Biochemist: The target is a Lachnospiraceae transposase DDE domain-containing protein: MRQRAPKLDKHVDKDVVLCSTTNRRVSNHTTDILLQDAIPFTKNWKRIPFYKREEYRGADQICVFSINRNLYGRARRSISQLDRMDRNRLLLNVI

The starting nanobody, numbered sequentially like the target, is: EVQLVESGGGLVQPGGSLTLSCAASGSISSMNSLAWYRQAPGKKRELVAEILFDWVDIYMDSVKGRFTISRDNAKNSVYLQMNSLRAEDTAVYYCAAKKLSFGGKAEVHWGQGTLVTVSS

Folding the sequences together gives this model.
């Protein structure tokens, strides 16, 4: 019997950004798919500086998803299940 | 076409400091991710620090509080300030510039690397 299960994705020296979006609905759909596929991740909303907001169509925050580098391929495959409209609102990082 | 040239590597004692520089020979003003990676002998290249979107700084846990990444668009350059250096920081350090686009398109450019040796 396991004494404890993993609770949250732990920070390790190999965490990388997977993707980002300014769209709350897309961030929620991304969260749901990663959870459904049991891919550990962290999710952080970052404030967009005032001088950059026009570049991001007036958004004031961007959601940044990070994962362990060793899971990048699985995570990419997982988020490829998002529909086209959601994927078009993702900034997909490359490592 | 963007070319990246790293400099500032060298031999340093544990606890010492170095500043790495990465000079670009093309515009990096349109690049929305600038990063430093490192590769120690026999190991895979790993992210050290990244400026994502010009305002999101990302660091690997082992370097947080010791390393600082920065960019200077006027000088078309990226920097890595490394303080409190340790033997495990010994590696070739690579600069990378990326243009990430909505819809998953990406452009990536790499430098040739600069060696940092921290002697114990």
């Amino acid at each position: 019997m396991r004494q404890r299960a993993p609770k949250l994705d732990k920070h390790v020296d190999k965490d990388v950004v997977l993707c980002s979006t300014t769209n709350r609905r897309v961030s929620n759909h991304t969260t749901d798919i990663l959870l459904q596929d049991a891919i550990p991740f962290t999710k952080n909303w970052k404030r967009i500086p005032f001088y950059k907001r026009e570049e991001y169509r007036g958004a004031d925050q961007i959601c940044v998803f990070s994962i362990n580098r060793n899971l990048y391929g699985r995570a990419r495959r997982s988020i490829s299940q998002l529909d086209r409209m959601d994927r078009n609102r993702l900034l997909l990082n490359v490592i | 076409e963007v070319q990246l040239v790293e400099s500032g590597g060298g031999l340093v004692q544990p606890g010492g400091s170095l500043t790495l520089s990465c000079a670009a020979s093309g515009s990096i003003s349109s690049m929305n991710s600038l990063a430093w990676y490192r590769q120690a002998p026999g190991k895979k290249r790993e992210l050290v620090a990244e400026i994502l979107f010009d305002w999101v700084d990302i660091y690997m846990d082992s370097v947080k509080g010791r390393f600082t990444i920065s960019r200077d668009n006027a000088k078309n350059s990226v920097y890595l300030q490394m303080n409190s250096l340790r033997a495990e920081d010994t590696a070739v350090y690579y600069c990378a510039a990326k243009k990430l686009s909505f819809g998953g398109k990406a452009e990536v450019h790499w430098g040739q690397g600069t060696l940092v040796t921290v002697s114990s």

What is the site like?

Structural biologist: The target offers nonpolar strand residues V17, I62 and V64, helical K52 and Y56, and a loop from L90 to I95. All structures and effects of substitutions here are computed predictions, not measurements.

Biochemist: In the first step, would the nanobody's G103D variant be preferred over the start?

Structural biologist: No, the start is predicted to bind better. G103, in CDR3, makes a backbone-to-backbone hydrogen bond with target L90, whereas aspartate keeps no lasting contact.

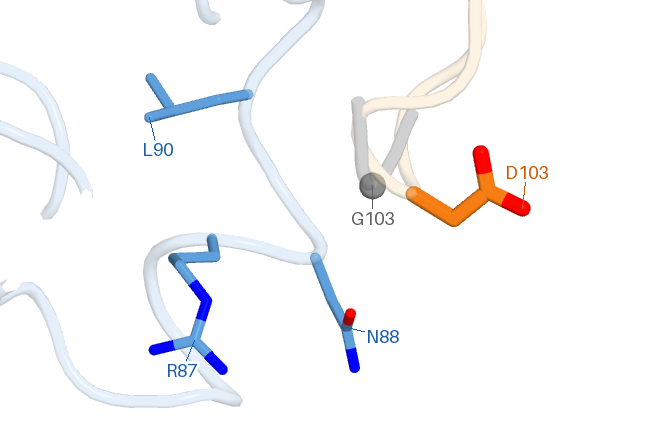
G103D near target R87, N88 and L90, with the old side chain gray, the new orange and target residues blue. Here and below, any dashes link polar atoms that lie close in one sampled model; the text counts only contacts that most of the models share.

Biochemist: Does W55S+L100F bind less or more avidly than the running best?

Structural biologist: Far less avidly, as modelled. In CDR2, W55 hydrogen-bonds to the target's R47 backbone and lies against its I48, P49, K52, Y56 and I62. In CDR3, L100 meets target N93. Serine could hardly cover tryptophan's footprint, but the variant has no reliable placement, and either substitution could be responsible.

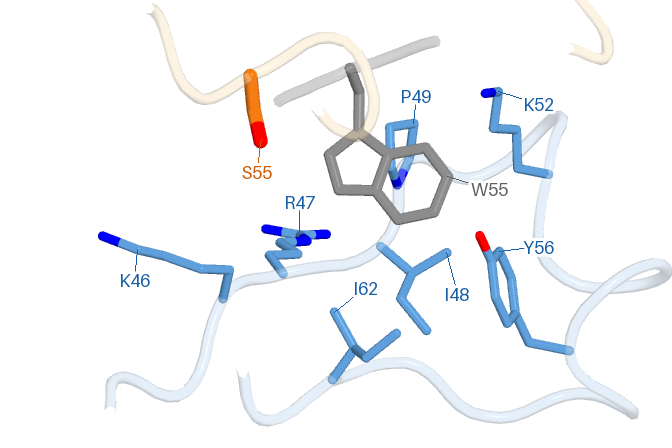
W55S near target R47, I48, P49 and Y56.

Biochemist: Does G104V+A106W weaken binding?

Structural biologist: Yes, predicted binding falls sharply. In CDR3, G104 grazes target L90 and L92, while A106 rests on target V94. The variant's position is uncertain; added bulk at either spot may crowd that loop.

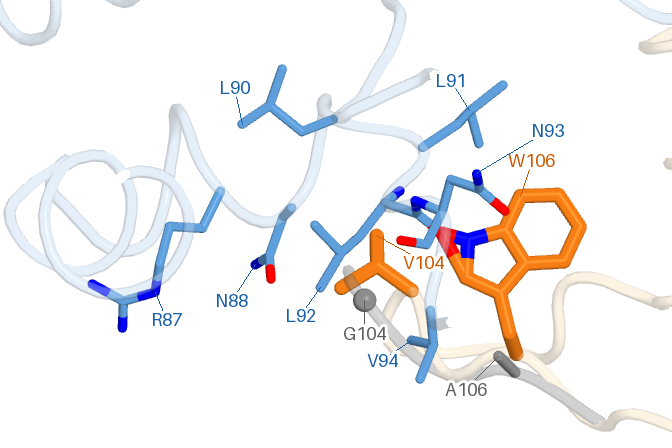
G104V+A106W near target L90, L92 and V94.

Biochemist: How does W55R+F102N look for binding?

Structural biologist: Very poor in the prediction, with no dependable arrangement. Besides W55, it removes the CDR3 ring nestled against target Y56, R89, L90 and L91. Polar replacements probably sacrifice packing, though their separate effects are unknown.

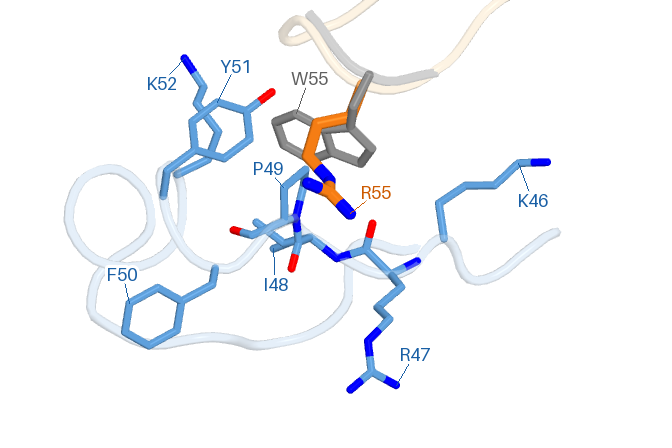
W55R, overlaid on the earlier design's pose, near target R47, P49 and K52.

Biochemist: Would V108W outcompete the running best?

Structural biologist: No, it is expected to lose heavily. V108, in CDR3, only brushes target V94. Tryptophan may not fit at this edge, but the resulting complex is too uncertain to tell.

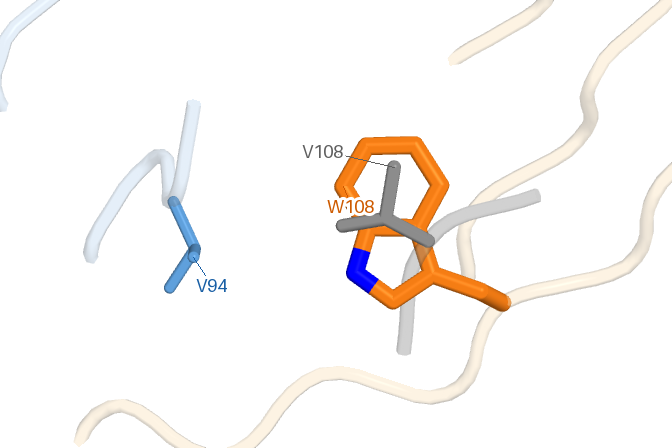
V108W near target V94.

Biochemist: Should L100R be considered a downgrade?

Structural biologist: Yes, a large predicted one. Leucine sits against target N93, and with arginine no convincing binding mode emerges. A long, charged side chain may be hard to accommodate there.

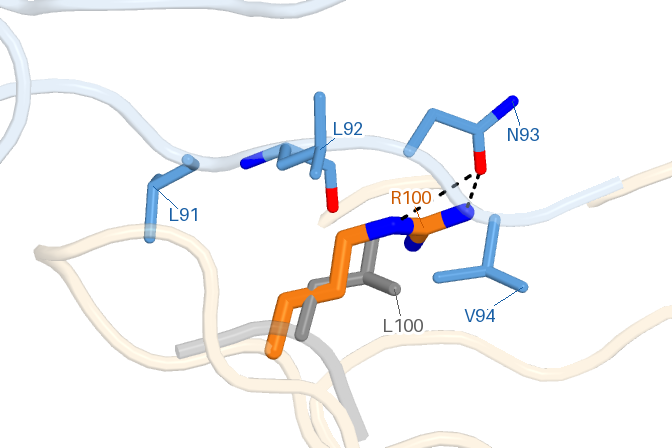
L100R near target L91, N93 and V94.

Biochemist: Would L52T+F53W be preferred for engaging the target?

Structural biologist: No, the running best is predicted to bind far better. In CDR2, L52 touches target V17, and F53 lies against target S20, I62 and L91. The variant cannot be placed reliably. Threonine offers less nonpolar surface and tryptophan needs more room; either might hurt.

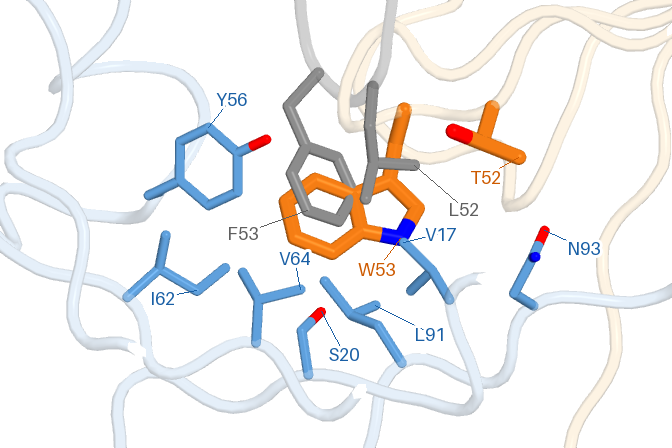
L52T+F53W near target V17, S20, I62 and L91.

Biochemist: Does G103L bind less or more avidly?

Structural biologist: Far less avidly, by prediction, and its placement is unresolved. Since charged and nonpolar replacements both lose, the backbone bond to target L90 may depend on glycine's smallness or flexibility.

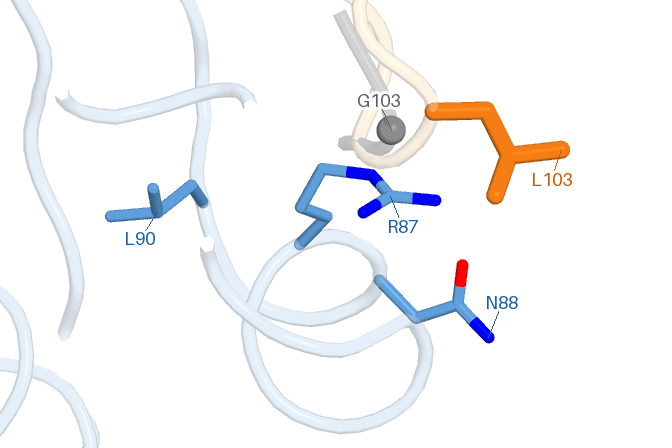
G103L near target R87, N88 and L90.

Biochemist: Does L52R weaken binding?

Structural biologist: Yes, greatly, as modelled. Arginine still touches target V17, and the binder's F53 even gains contact with target Y56, so the contacts don't explain it. Placing a charge against nonpolar valine may be costly.

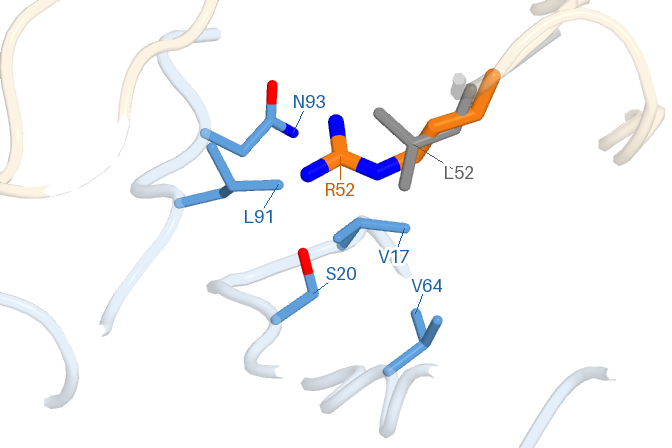
L52R near target V17, V64 and N93.

Biochemist: How does L100Y look?

Structural biologist: Poor; computed binding deteriorates greatly, leaving no trustworthy geometry. Tyrosine's rigid ring may not fit where leucine meets target N93.

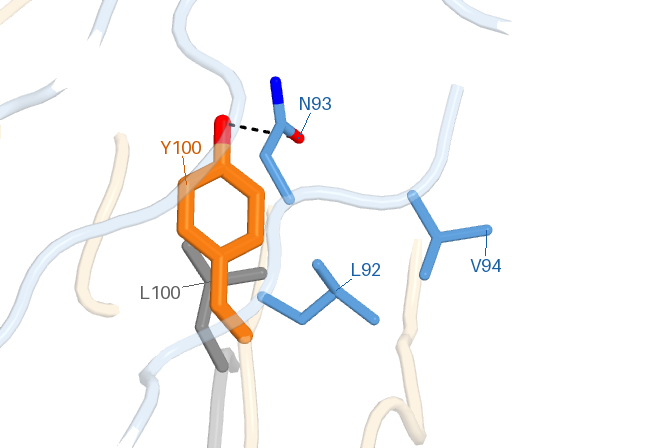
L100Y near target L92, N93 and V94.

Biochemist: Would V56L+V108E outcompete the running best?

Structural biologist: No, it is predicted to trail far behind. In CDR2, leucine preserves valine's contact with target K46. E108 gives up the light touch on target V94, and the binder's K98 loses its hydrogen bond to target N93. Glutamate might draw that lysine away, but this step cannot separate the substitutions.

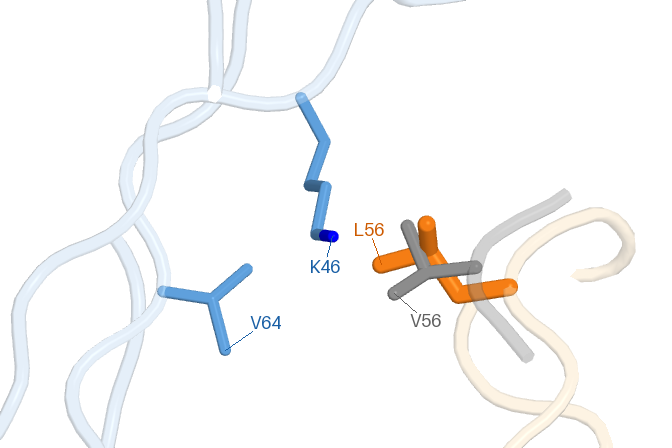
V56L near target K46 and V64.

Biochemist: Is L100W a downgrade?

Structural biologist: Yes, a steep one in the prediction, with no clear docking. Arginine, tyrosine and tryptophan all lose here, suggesting limited room beside target N93.

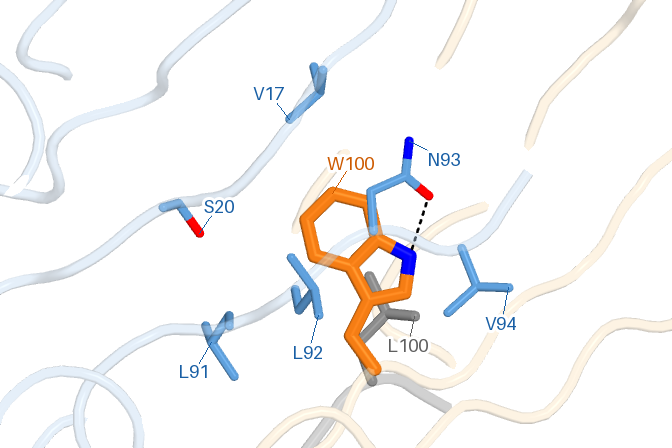
L100W near target V17, L91 and N93.

Biochemist: Would G103Q be preferred over the running best?

Structural biologist: No, it is expected to bind far worse. Where glycine bonds to target L90, glutamine yields no dependable arrangement. Even a neutral polar side chain seems to obstruct that close backbone approach.

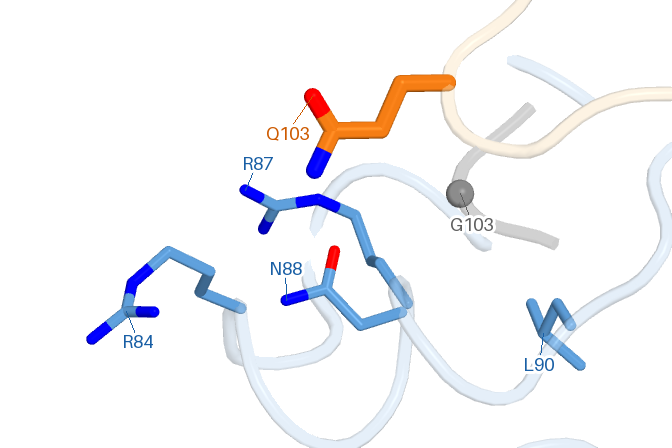
G103Q, overlaid on the earlier design's pose, near target R87, N88 and L90.

Biochemist: Does M31L bind less or more avidly?

Structural biologist: More avidly, as modelled, and it becomes the running best. Neither residue at this CDR1 position keeps contact with the target, so contacts offer no explanation. Leucine might help settle the nanobody's own loops.

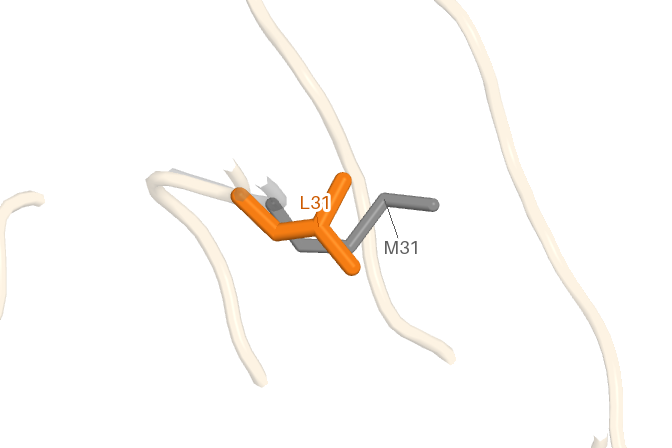
M31L, with no target residue close enough to draw.

Biochemist: On that background, does L52I weaken binding?

Structural biologist: No, it strengthens predicted binding and is carried forward. Isoleucine retains target V17 and also reaches target N93, while neighbouring F53 gains target V17 and V64. Branching nearer the backbone may improve the nonpolar fit, apparently outweighing a new approach between the binder's D54 and the similarly charged target E55.

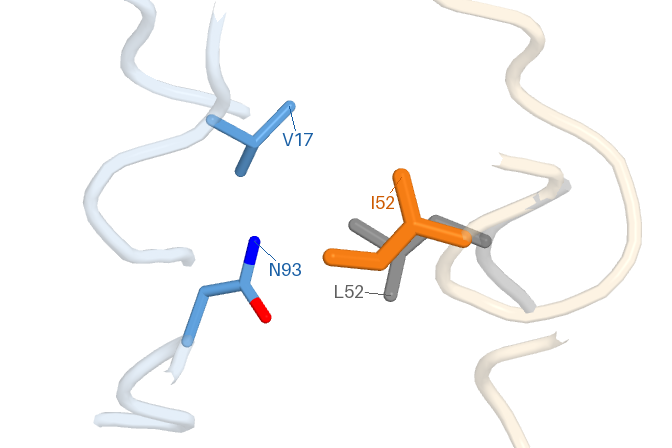
L52I near target V17 and N93.

Biochemist: How does W55V+K105G look?

Structural biologist: Promising: predicted binding improves, and both substitutions join the running best. V55 touches target K46, giving up tryptophan's bond to the target's R47 backbone and contacts with its I48, P49, Y56 and I62. Meanwhile, the binder's F53 gains a backbone hydrogen bond to target Y56, and its V56 reaches target V64. A smaller residue may let CDR2 sit closer. Position 105, in CDR3, has no persistent contact before or after, but glycine could alter that loop, so neither substitution earns sole credit.

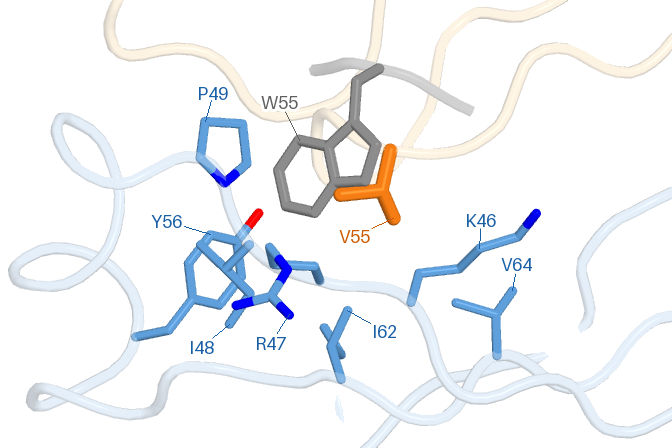
W55V near target K46, I48, Y56 and V64.

Biochemist: Would K98F outcompete this running best?

Structural biologist: No, it is expected to lose by a wide margin. K98, in CDR3, hydrogen-bonds to target N93 and the target's V94 backbone. Phenylalanine's side chain can donate neither bond, which may explain why the variant lacks a credible placement.

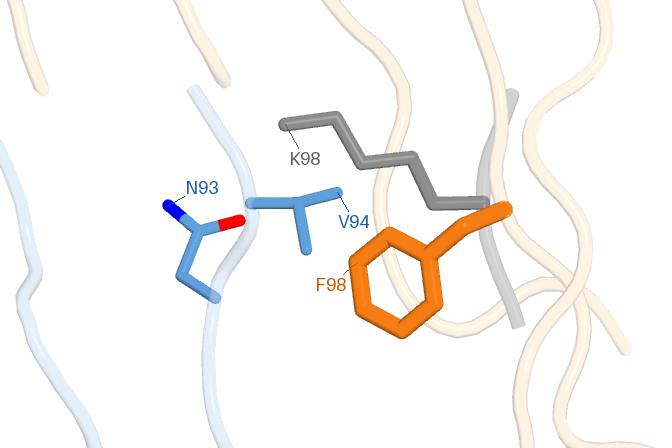
K98F, overlaid on the earlier design's pose, near target N93 and V94.

Biochemist: Should V55I count as a downgrade?

Structural biologist: Yes, a large predicted one. Isoleucine keeps target K46 and adds target I48 and P49, but the binder's F53 loses its contact with target V17 and its backbone bond to target Y56. The extra carbon may shift CDR2, costing more than is gained by separating binder D54 from target E55.

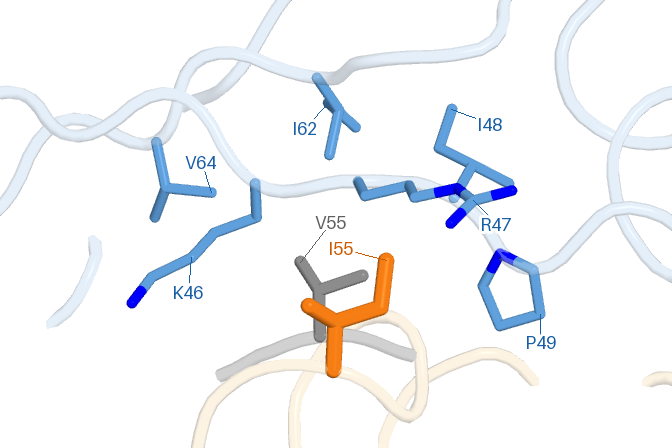
V55I near target K46, I48 and P49.

Biochemist: Which design ranks best overall?

Structural biologist: M31L+L52I+W55V+K105G, predicted to bind far better than the start, with a confidently modelled interface: EVQLVESGGGLVQPGGSLTLSCAASGSISSLNSLAWYRQAPGKKRELVAEIIFDVVDIYMDSVKGRFTISRDNAKNSVYLQMNSLRAEDTAVYYCAAKKLSFGGGAEVHWGQGTLVTVSS

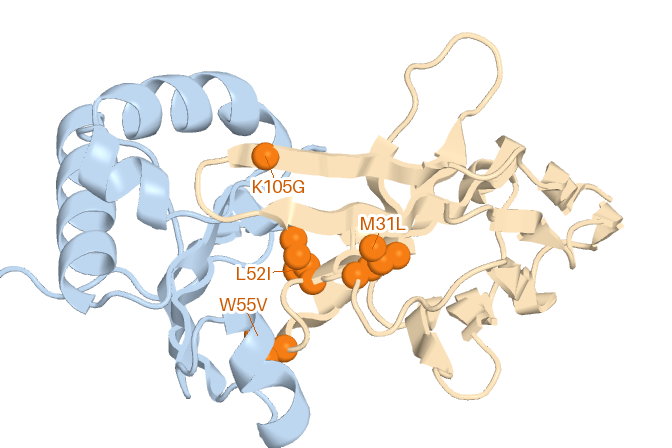
The whole final complex, with the target pale blue, the binder pale orange and side chains differing from the start as orange spheres.

Biochemist: What does this target want from a binder?

Structural biologist: The predictions favor a closely fitted, largely nonpolar CDR2. I52 meets target V17 and N93, and aromatic F53 covers target V17, C19, S20, I62, V64 and L91. D54 forms a salt bridge with target K52, although no step tests it. Compact valines at 55 and 56 rest against target K46, with V55 supported only alongside G105. Away from the contacts, leucine is favored over methionine at 31.

In CDR3, they favor keeping K98 as a hydrogen-bond donor to target N93 and V94, modestly sized L100 beside target N93, and G103 for backbone bonds to target N88 and L90. Aromatic F102 lies against target Y56, R89 and L91, and small A106 against target V94, though both are changed only in pairs.

They argue against replacing glycine at 103, enlarging 100, or putting arginine at 52, isoleucine at 55, phenylalanine at 98 or tryptophan at 108. Extra contacts at one position appear to be a poor trade when they loosen a neighbour's fit.